Engineer: The target is a DUF995 domain-containing protein from Rhodobacterales, possibly just one domain of it, and the binder is an antibody Fv.

Target sequence: MRPILLAAALAAATPALAAEPMSGSEFDAYTQGRTLYYNNHGTAYGVEEYLPGNRVRWSFLDGQCKEGYWYESEQFICFVYEDQPGAPQCWTFWNEPGGMRALFEDDPSATELYEVTDAEEPMLCLGPDVGV

Starting design: VH: EVKLEESGGGLVQPGGSMKLSCAASGFTFSKYPMNWVRQSPEKGLEWVAEILRKRQGGAIYYAESVKERFTILRDDSKSSVYLQMNSLRAEDTGIYYCSRVKQLLDRGLVVIMDVWGAGTTVTVSS VL: DIQMTQSPTSLSASVGETVTITCRTSENINSYVTWYQQKQGKSPQVLVYNADNLEDGVPSRFSGSGSGTQYSLKINSLQPEDFGTYYCQHNLDLPWTFGGGTKLEIK

Predicted complex (target, then binder):
Amino acid sequence: MRPILLAAALAAATPALAAEPMSGSEFDAYTQGRTLYYNNHGTAYGVEEYLPGNRVRWSFLDGQCKEGYWYESEQFICFVYEDQPGAPQCWTFWNEPGGMRALFEDDPSATELYEVTDAEEPMLCLGPDVGV
Amino acid sequence: EVKLEESGGGLVQPGGSMKLSCAASGFTFSKYPMNWVRQSPEKGLEWVAEILRKRQGGAIYYAESVKERFTILRDDSKSSVYLQMNSLRAEDTGIYYCSRVKQLLDRGLVVIMDVWGAGTTVTVSS
Amino acid sequence: DIQMTQSPTSLSASVGETVTITCRTSENINSYVTWYQQKQGKSPQVLVYNADNLEDGVPSRFSGSGSGTQYSLKINSLQPEDFGTYYCQHNLDLPWTFGGGTKLEIK
């Protein structure tokens, strides 16, 4: 829709929902070597550093970091972090004009993250002896 | 109504075999990991095995005490999880529950056994 | 394996009292703890998850707290239906281990 009646429903003018989830190879191509920041409902949520070999480093922007890795399973990108090695977190990712969008467990009522491009807080990994 | 119903328990001799079944209804079974947990007066509640969803890669985990003797299986088309128990020992006696695992994201992954069946009793005795 | 030590093992209290059940862990579990209630002859039911989040439908007289290696379940204004056994369980890493339980009897 759109009240603007464009001629035909072009394939590139796909509807209000995202087209197809990213495959593992698309996700790798997008993320490798990058550090990406994510918001949840307009609030800074965290940052993920994407390392060689599908390795990752995550922070909730609280000075603590945890390492992990990702793998593709079916249509999901699943993350396993060092603090919970038996508990894979599976997300669906879409590559949208403003950046990636991610949905936990393909559940619209669950956590939804949006990549942002102008994060204010740097990723910091402070040691355990750094106060507070 | 979300419901889990175990069956297949009973009396078995040491060294014997038994297969437990758990039938699920009232929810989309394939969206949930499943556990077996047993309870005895001597050991209380003891986690036995977990099977993750196919979407997570279908990984399977066992308690060390049952590893290589027990096999957990799921059949999403029948909304069922099973526990094949071989080489049974007296210490395997107890009430066996299947449980649904709810996974919530709250900074980390919160793993909750939010629905339990009523249990089926396994007695390993001569 | 992470060991979960509950205290007390048993507890008698009157209706209207406030009781606290404690769970101590052998290592930091980063608030990955769930509390269950098991009534006699029934299976366990979730009360509190992630240390202090109340499961839907659980009365607000139940609350959880703690961090690191020590966690507590508090029941304010005890009711007759609160009789049963309470378990803590961690979900940091496999194997999932349970506390030994606290049997709560109403005087």

Where is the site?

Analyst: It spans strands bearing the target's Tyr71, Ser73, Phe76 and Phe104, the loop from Asp83 to Pro88, and acidic loop residues such as Asp62, Glu74 and Glu105. Antibody residues are marked VH or VL and numbered sequentially along each chain; all others are the target's. Every structure and change in binding here is computed, not measured.

Engineer: The starting design is our template, the best so far. True or false: with VL aspartate 93 to lysine, it is no longer predicted to bind as well.

Analyst: False; predicted binding holds, and the template stays. In CDR-L3, VL Asp93 rests against Pro85, which lysine only grazes. Neither that contact nor the negative charge seems essential.

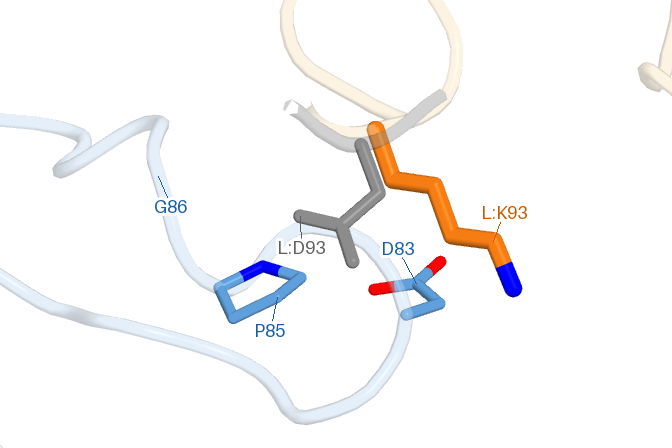
VL aspartate 93 to lysine near Asp83, Pro85 and Gly86, with the old side chain gray, the new one orange and target residues blue. Dashes in these pictures mark polar contacts in a single prediction; the description keeps to bonds found in a majority of the models.

Engineer: Is predicted binding preserved, improved or reduced by VH glutamine 56 to glutamate with VH leucine 109 to valine?

Analyst: Reduced. In CDR-H2, VH Gln56 hydrogen-bonds to the Pro88 backbone and, through its own backbone, to Tyr71; glutamate loses both bonds. In CDR-H3, the shorter VH Val109 keeps its backbone bond to Gln84 but no longer reaches Phe104. Either substitution could be responsible.

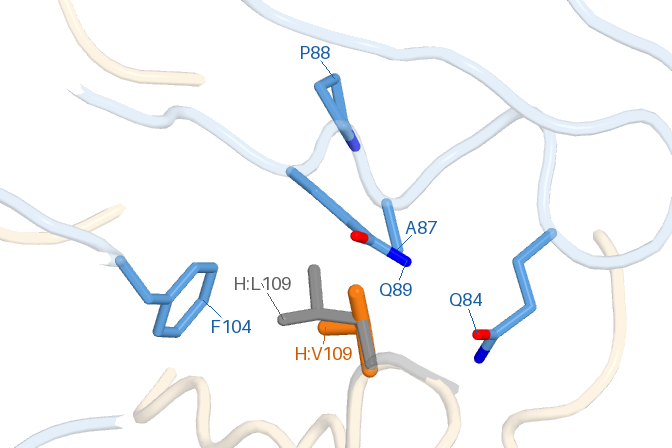
VH leucine 109 to valine, with Gln84, Ala87, Gln89 and Phe104.

Engineer: How does VH leucine 52 to serine compare with the template in predicted affinity?

Analyst: It falls short. VH Leu52, in CDR-H2, lies against Pro88, while serine makes no lasting contact. A small polar group probably cannot replace leucine on the nonpolar proline ring.

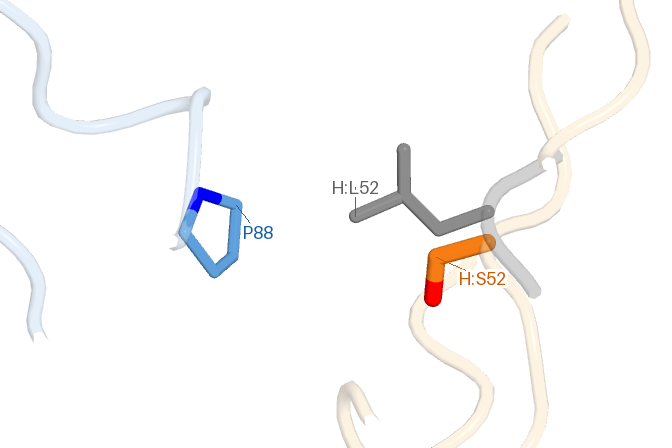
VH leucine 52 to serine beside Pro88.

Engineer: True or false: VH glutamine 56 to asparagine strengthens predicted binding.

Analyst: False; it weakens. Asparagine touches Pro88 but loses the hydrogen bonds and the packing on Cys90. Donating a bond to the Pro88 backbone plausibly takes both glutamine's length and its amide: asparagine is too short, and charged glutamate has no side-chain donor.

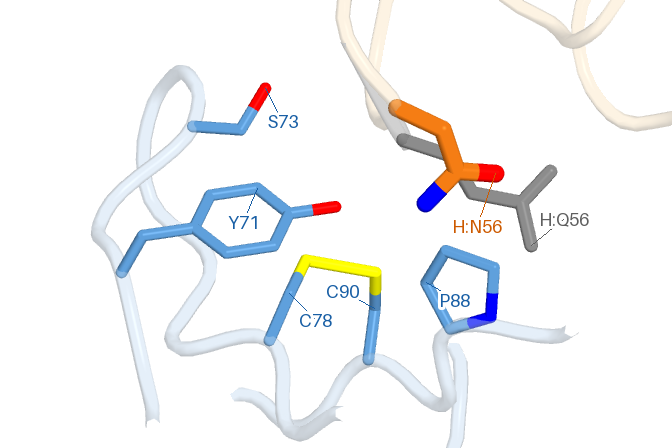
VH glutamine 56 to asparagine, with Tyr71, Pro88 and Cys90.

Engineer: Describe the modelled binding with VH leucine 52 to asparagine and VH leucine 109 to phenylalanine.

Analyst: It is far weaker than the template's. The leucines lie on Pro88 and on Ala87, Gln89 and Phe104, respectively. This variant has no reliable predicted arrangement on the target, so its contacts cannot explain the drop.

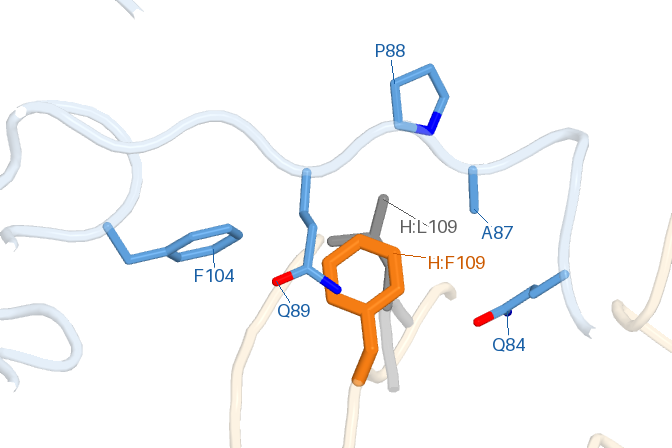
VH leucine 109 to phenylalanine, with Ala87, Gln89 and Phe104.

Engineer: True or false: with VL aspartate 93 to phenylalanine, expected binding falls below the template's.

Analyst: False; it is about level. The ring takes over the packing on Pro85. At Gln84, a backbone bond from VL Leu92 appears as contact with VL Tyr32 disappears. Position 93 seems tolerant.

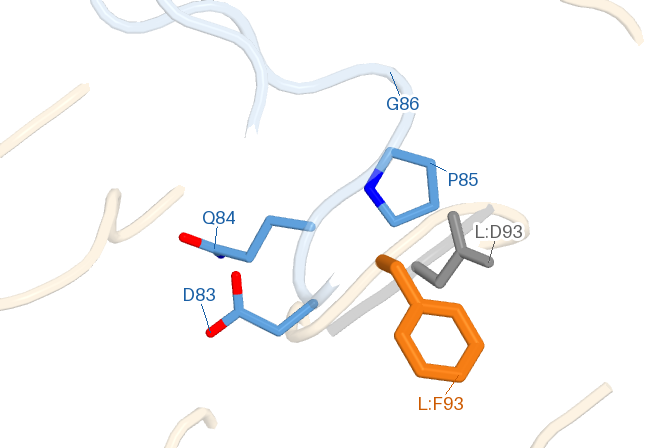
VL aspartate 93 to phenylalanine, with Gln84, Pro85 and Gly86.

Engineer: Does VH arginine 107 to lysine preserve, improve or reduce predicted binding?

Analyst: It preserves it. VH Arg107, in CDR-H3, lies on Phe60 and forms a salt bridge with Asp62. Lysine keeps only the packing, which suggests the bridge is dispensable here.

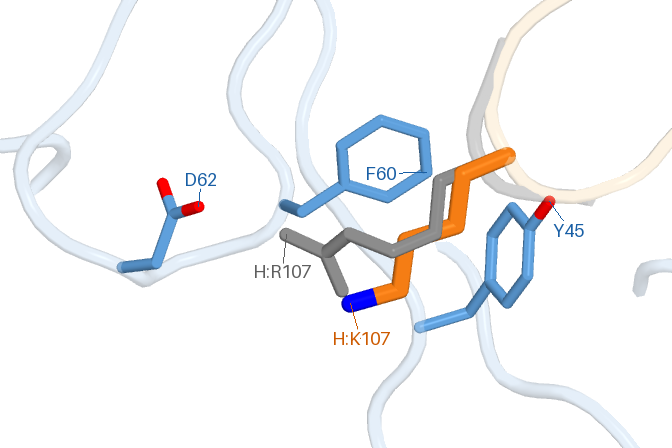
VH arginine 107 to lysine, with Tyr45, Phe60 and Asp62.

Engineer: How does computed affinity compare with VH leucine 52 to methionine and VH leucine 109 to asparagine?

Analyst: It trails the template's. Methionine only brushes Gly86 and Pro88. Asparagine adds hydrogen bonds to Gln84 and the Ala87 backbone but leaves Phe104, and the VH Arg107 salt bridge goes. The extra bonds apparently do not compensate, though neither substitution is isolated.

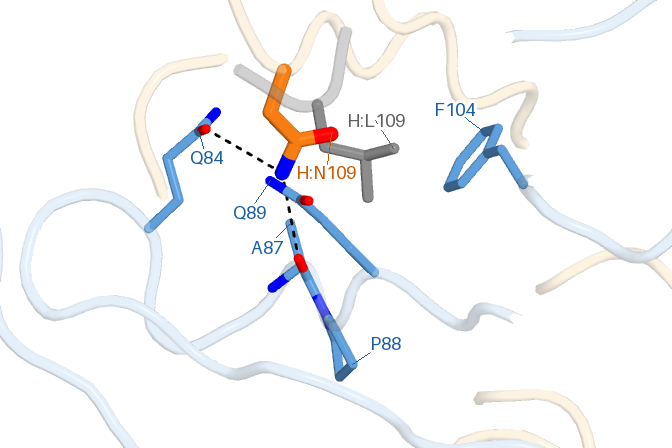
VH leucine 109 to asparagine, with Gln84, Ala87 and Phe104.

Engineer: True or false: VH arginine 107 to isoleucine tightens modelled binding.

Analyst: False; it gets weaker. Isoleucine loses the Asp62 bridge and hardly reaches Phe60. Since lysine is tolerated, the position probably needs length to lie along the ring, positive charge, or both.

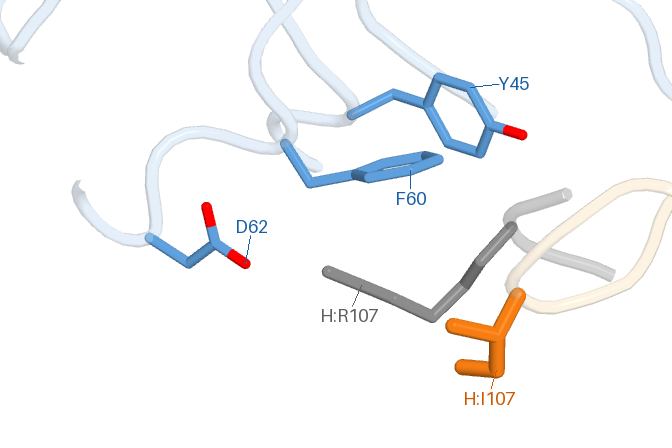
VH arginine 107 to isoleucine, with Phe60 and Asp62.

Engineer: Describe the predicted binding of VH leucine 109 to serine.

Analyst: It is much like the template's. Serine gives up the packing on Ala87, Gln89 and Phe104 but keeps the backbone bond to Gln84. VH Gln103 may compensate by touching Phe104 and bonding to the Pro88 backbone. This hints that the earlier pairs suffer at VH 52 or 56, without clearing their other substitutions.

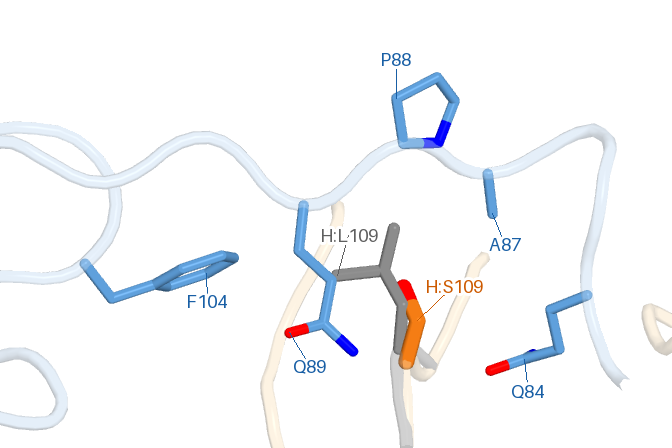
VH leucine 109 to serine, with Gln84, Pro88 and Phe104.

Engineer: True or false: with VH valine 111 to arginine, predicted binding no longer matches up to the template's.

Analyst: False; it improves, and this becomes the template. In CDR-H3, valine only skims Ala87, whereas arginine packs against it, so reach may be what helps. Gln84 again trades VL Tyr32 for a backbone bond from VL Leu92, but that also happens without a gain in the VL Phe93 trial.

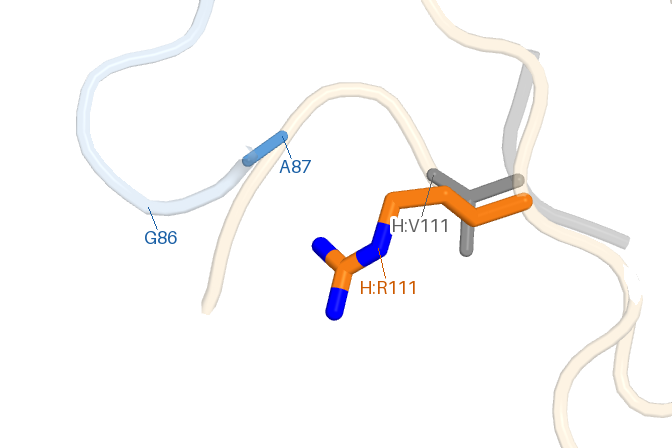
VH valine 111 to arginine beside Gly86 and Ala87.

Engineer: Is computed binding preserved, improved or reduced by VH leucine 104 to isoleucine with VL leucine 94 to phenylalanine?

Analyst: Improved, and both are carried forward. VH 104, in CDR-H3, loses its faint contact with the target's Phe104. VL 94, in CDR-L3, goes from no stable contact to resting on Gly86, where the lack of a side chain leaves room for a ring. VH Arg111 now bonds to the Gly86 backbone, and VL Tyr32 returns to Gln84. Closer enclosure of this loop may explain the gain, but neither substitution can be credited alone.

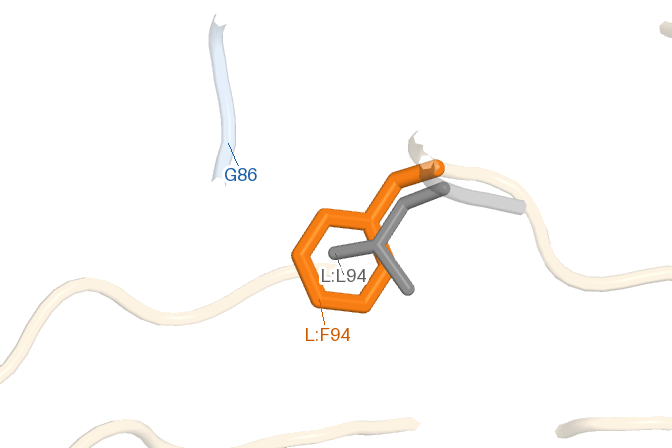
VL leucine 94 to phenylalanine beside Gly86.

Engineer: How does VH arginine 55 to valine compare with this template in expected affinity?

Analyst: It matches closely, so the template stays. In CDR-H2, VH Arg55 now packs against Phe76 and Cys90 and forms salt bridges with Glu105 and Asp106. Valine touches Phe76 and Glu74 and keeps the backbone bond to Ser73, but the bridges vanish, as do VH Lys54's contacts with Ser73 and Glu74. The contacts do not explain why this costs so little.

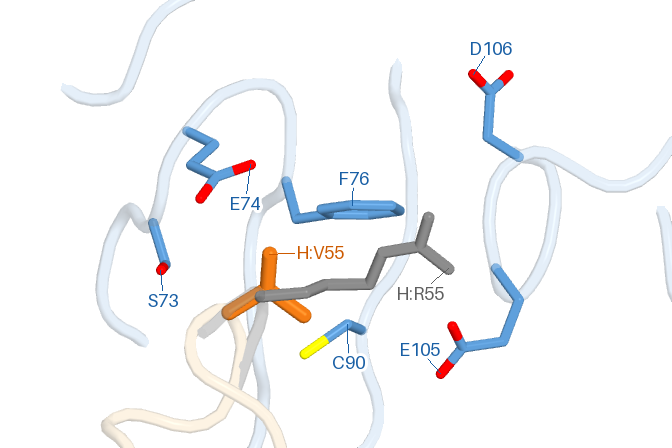
VH arginine 55 to valine, with Ser73, Phe76, Glu105 and Asp106.

Engineer: True or false: VH lysine 54 to tyrosine with VL aspartate 93 to glutamine strengthens predicted binding.

Analyst: False; it becomes far weaker. Tyrosine keeps the backbone bond to Ser73 but loses lysine's packing and salt bridge with Glu74. Glutamine stays on Pro85 without the bond VL Asp93 now makes to the Gly86 backbone, and VH Arg111 leaves Ala87. Earlier tolerance at VL 93 points toward tyrosine, but the template has changed, and the previous trial loses that bridge harmlessly. The cause remains uncertain.

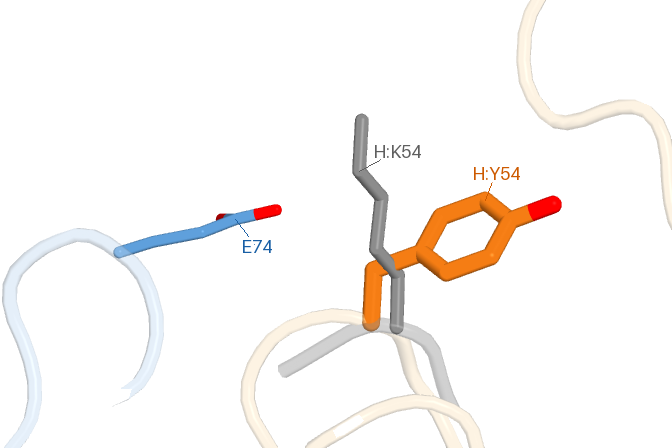
VH lysine 54 to tyrosine beside Glu74.

Engineer: Describe the modelled binding of VH leucine 52 to tyrosine.

Analyst: It is much weaker than the template's. Tyrosine still meets Pro88 and adds a bond to the Gly86 backbone, but VH Arg55 loses Cys90 and Glu105, and VH Gln56 stops packing on Pro88. The bulky ring probably displaces its neighbours.

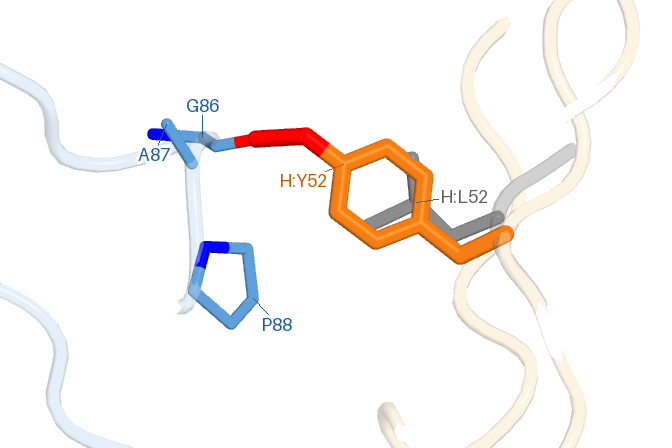
VH leucine 52 to tyrosine, with Gly86, Ala87 and Pro88.

Engineer: True or false: with VH glycine 57 to leucine, the design is no longer expected to bind as well.

Analyst: False; it is predicted to bind better and becomes the template. This CDR-H2 glycine scarcely touches Tyr71 and Ser73, while leucine packs against Tyr71. Covering the aromatic residue seems to outweigh VH Gln56's loss of its Tyr71 bond and Cys90 contact.

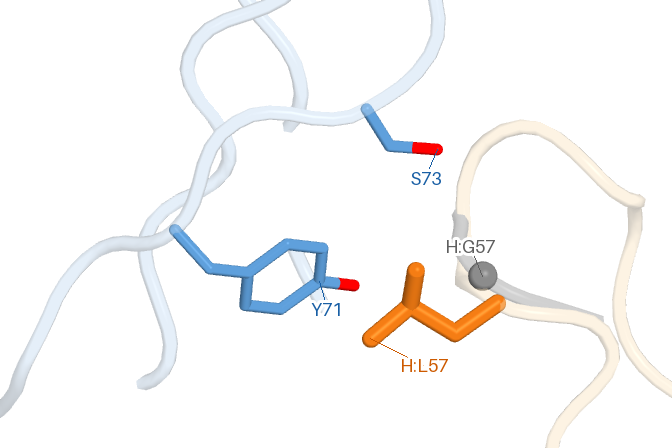
VH glycine 57 to leucine, with Tyr71 and Ser73.

Engineer: Does VH lysine 31 to arginine preserve, improve or reduce computed binding?

Analyst: It preserves it, and lysine stays. Either residue at this CDR-H1 position forms a salt bridge with Asp106. VH Arg111 loses its Gly86 bond with little apparent cost.

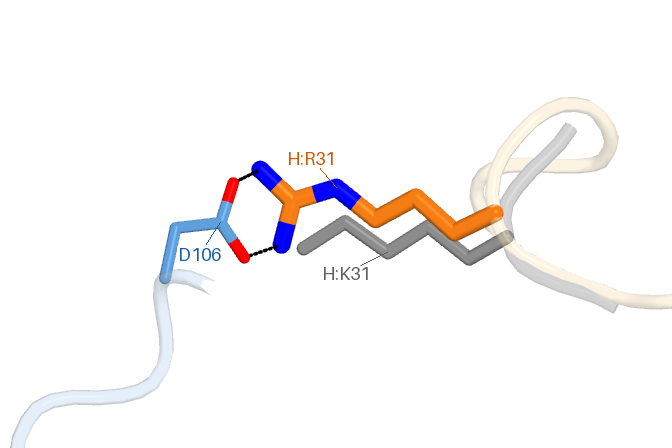
VH lysine 31 to arginine beside Asp106.

Engineer: Which design is best overall?

Analyst: The one with VH glycine 57 to leucine, VH leucine 104 to isoleucine, VH valine 111 to arginine and VL leucine 94 to phenylalanine. It is predicted to bind far better than the start, with a confidently modelled interface.

Final design: VH: EVKLEESGGGLVQPGGSMKLSCAASGFTFSKYPMNWVRQSPEKGLEWVAEILRKRQLGAIYYAESVKERFTILRDDSKSSVYLQMNSLRAEDTGIYYCSRVKQILDRGLVRIMDVWGAGTTVTVSS VL: DIQMTQSPTSLSASVGETVTITCRTSENINSYVTWYQQKQGKSPQVLVYNADNLEDGVPSRFSGSGSGTQYSLKINSLQPEDFGTYYCQHNLDFPWTFGGGTKLEIK

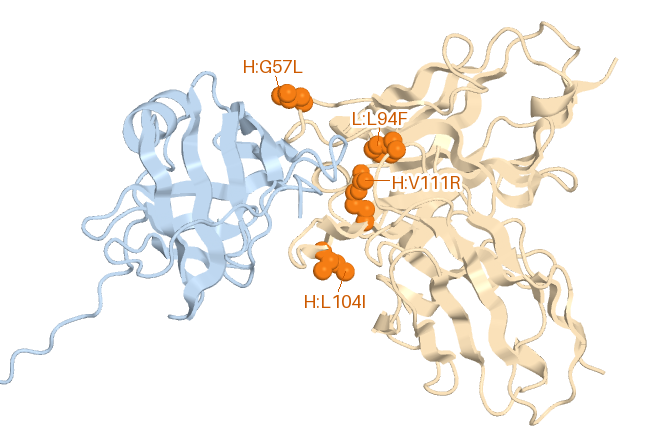
The final complex, with the target pale blue, the binder pale orange and side chains that differ from the start as orange spheres.

Engineer: What does this target want from a binder?

Analyst: The predictions favor a close fit around the Gln84 to Pro88 loop: a medium, nonpolar leucine at VH 52, glutamine's long amide at VH 56, a long arginine at VH 111 and, on paired evidence, phenylalanine at VL 94 with isoleucine at VH 104. They also favor leucine at VH 57 against Tyr71 and a long, basic side chain at VH 107 on Phe60. VH Leu105 stays against Trp91 and Phe104, but is untested.

Basic residues complement the acidic loops, yet individual salt bridges can be dispensable, and VH 55, VH 109 and VL 93 each accept some quite different side chains. The predictions argue against a small polar or bulky aromatic residue at VH 52, shortening VH 56, isoleucine at VH 107, and pairing VH Tyr54 with VL Gln93.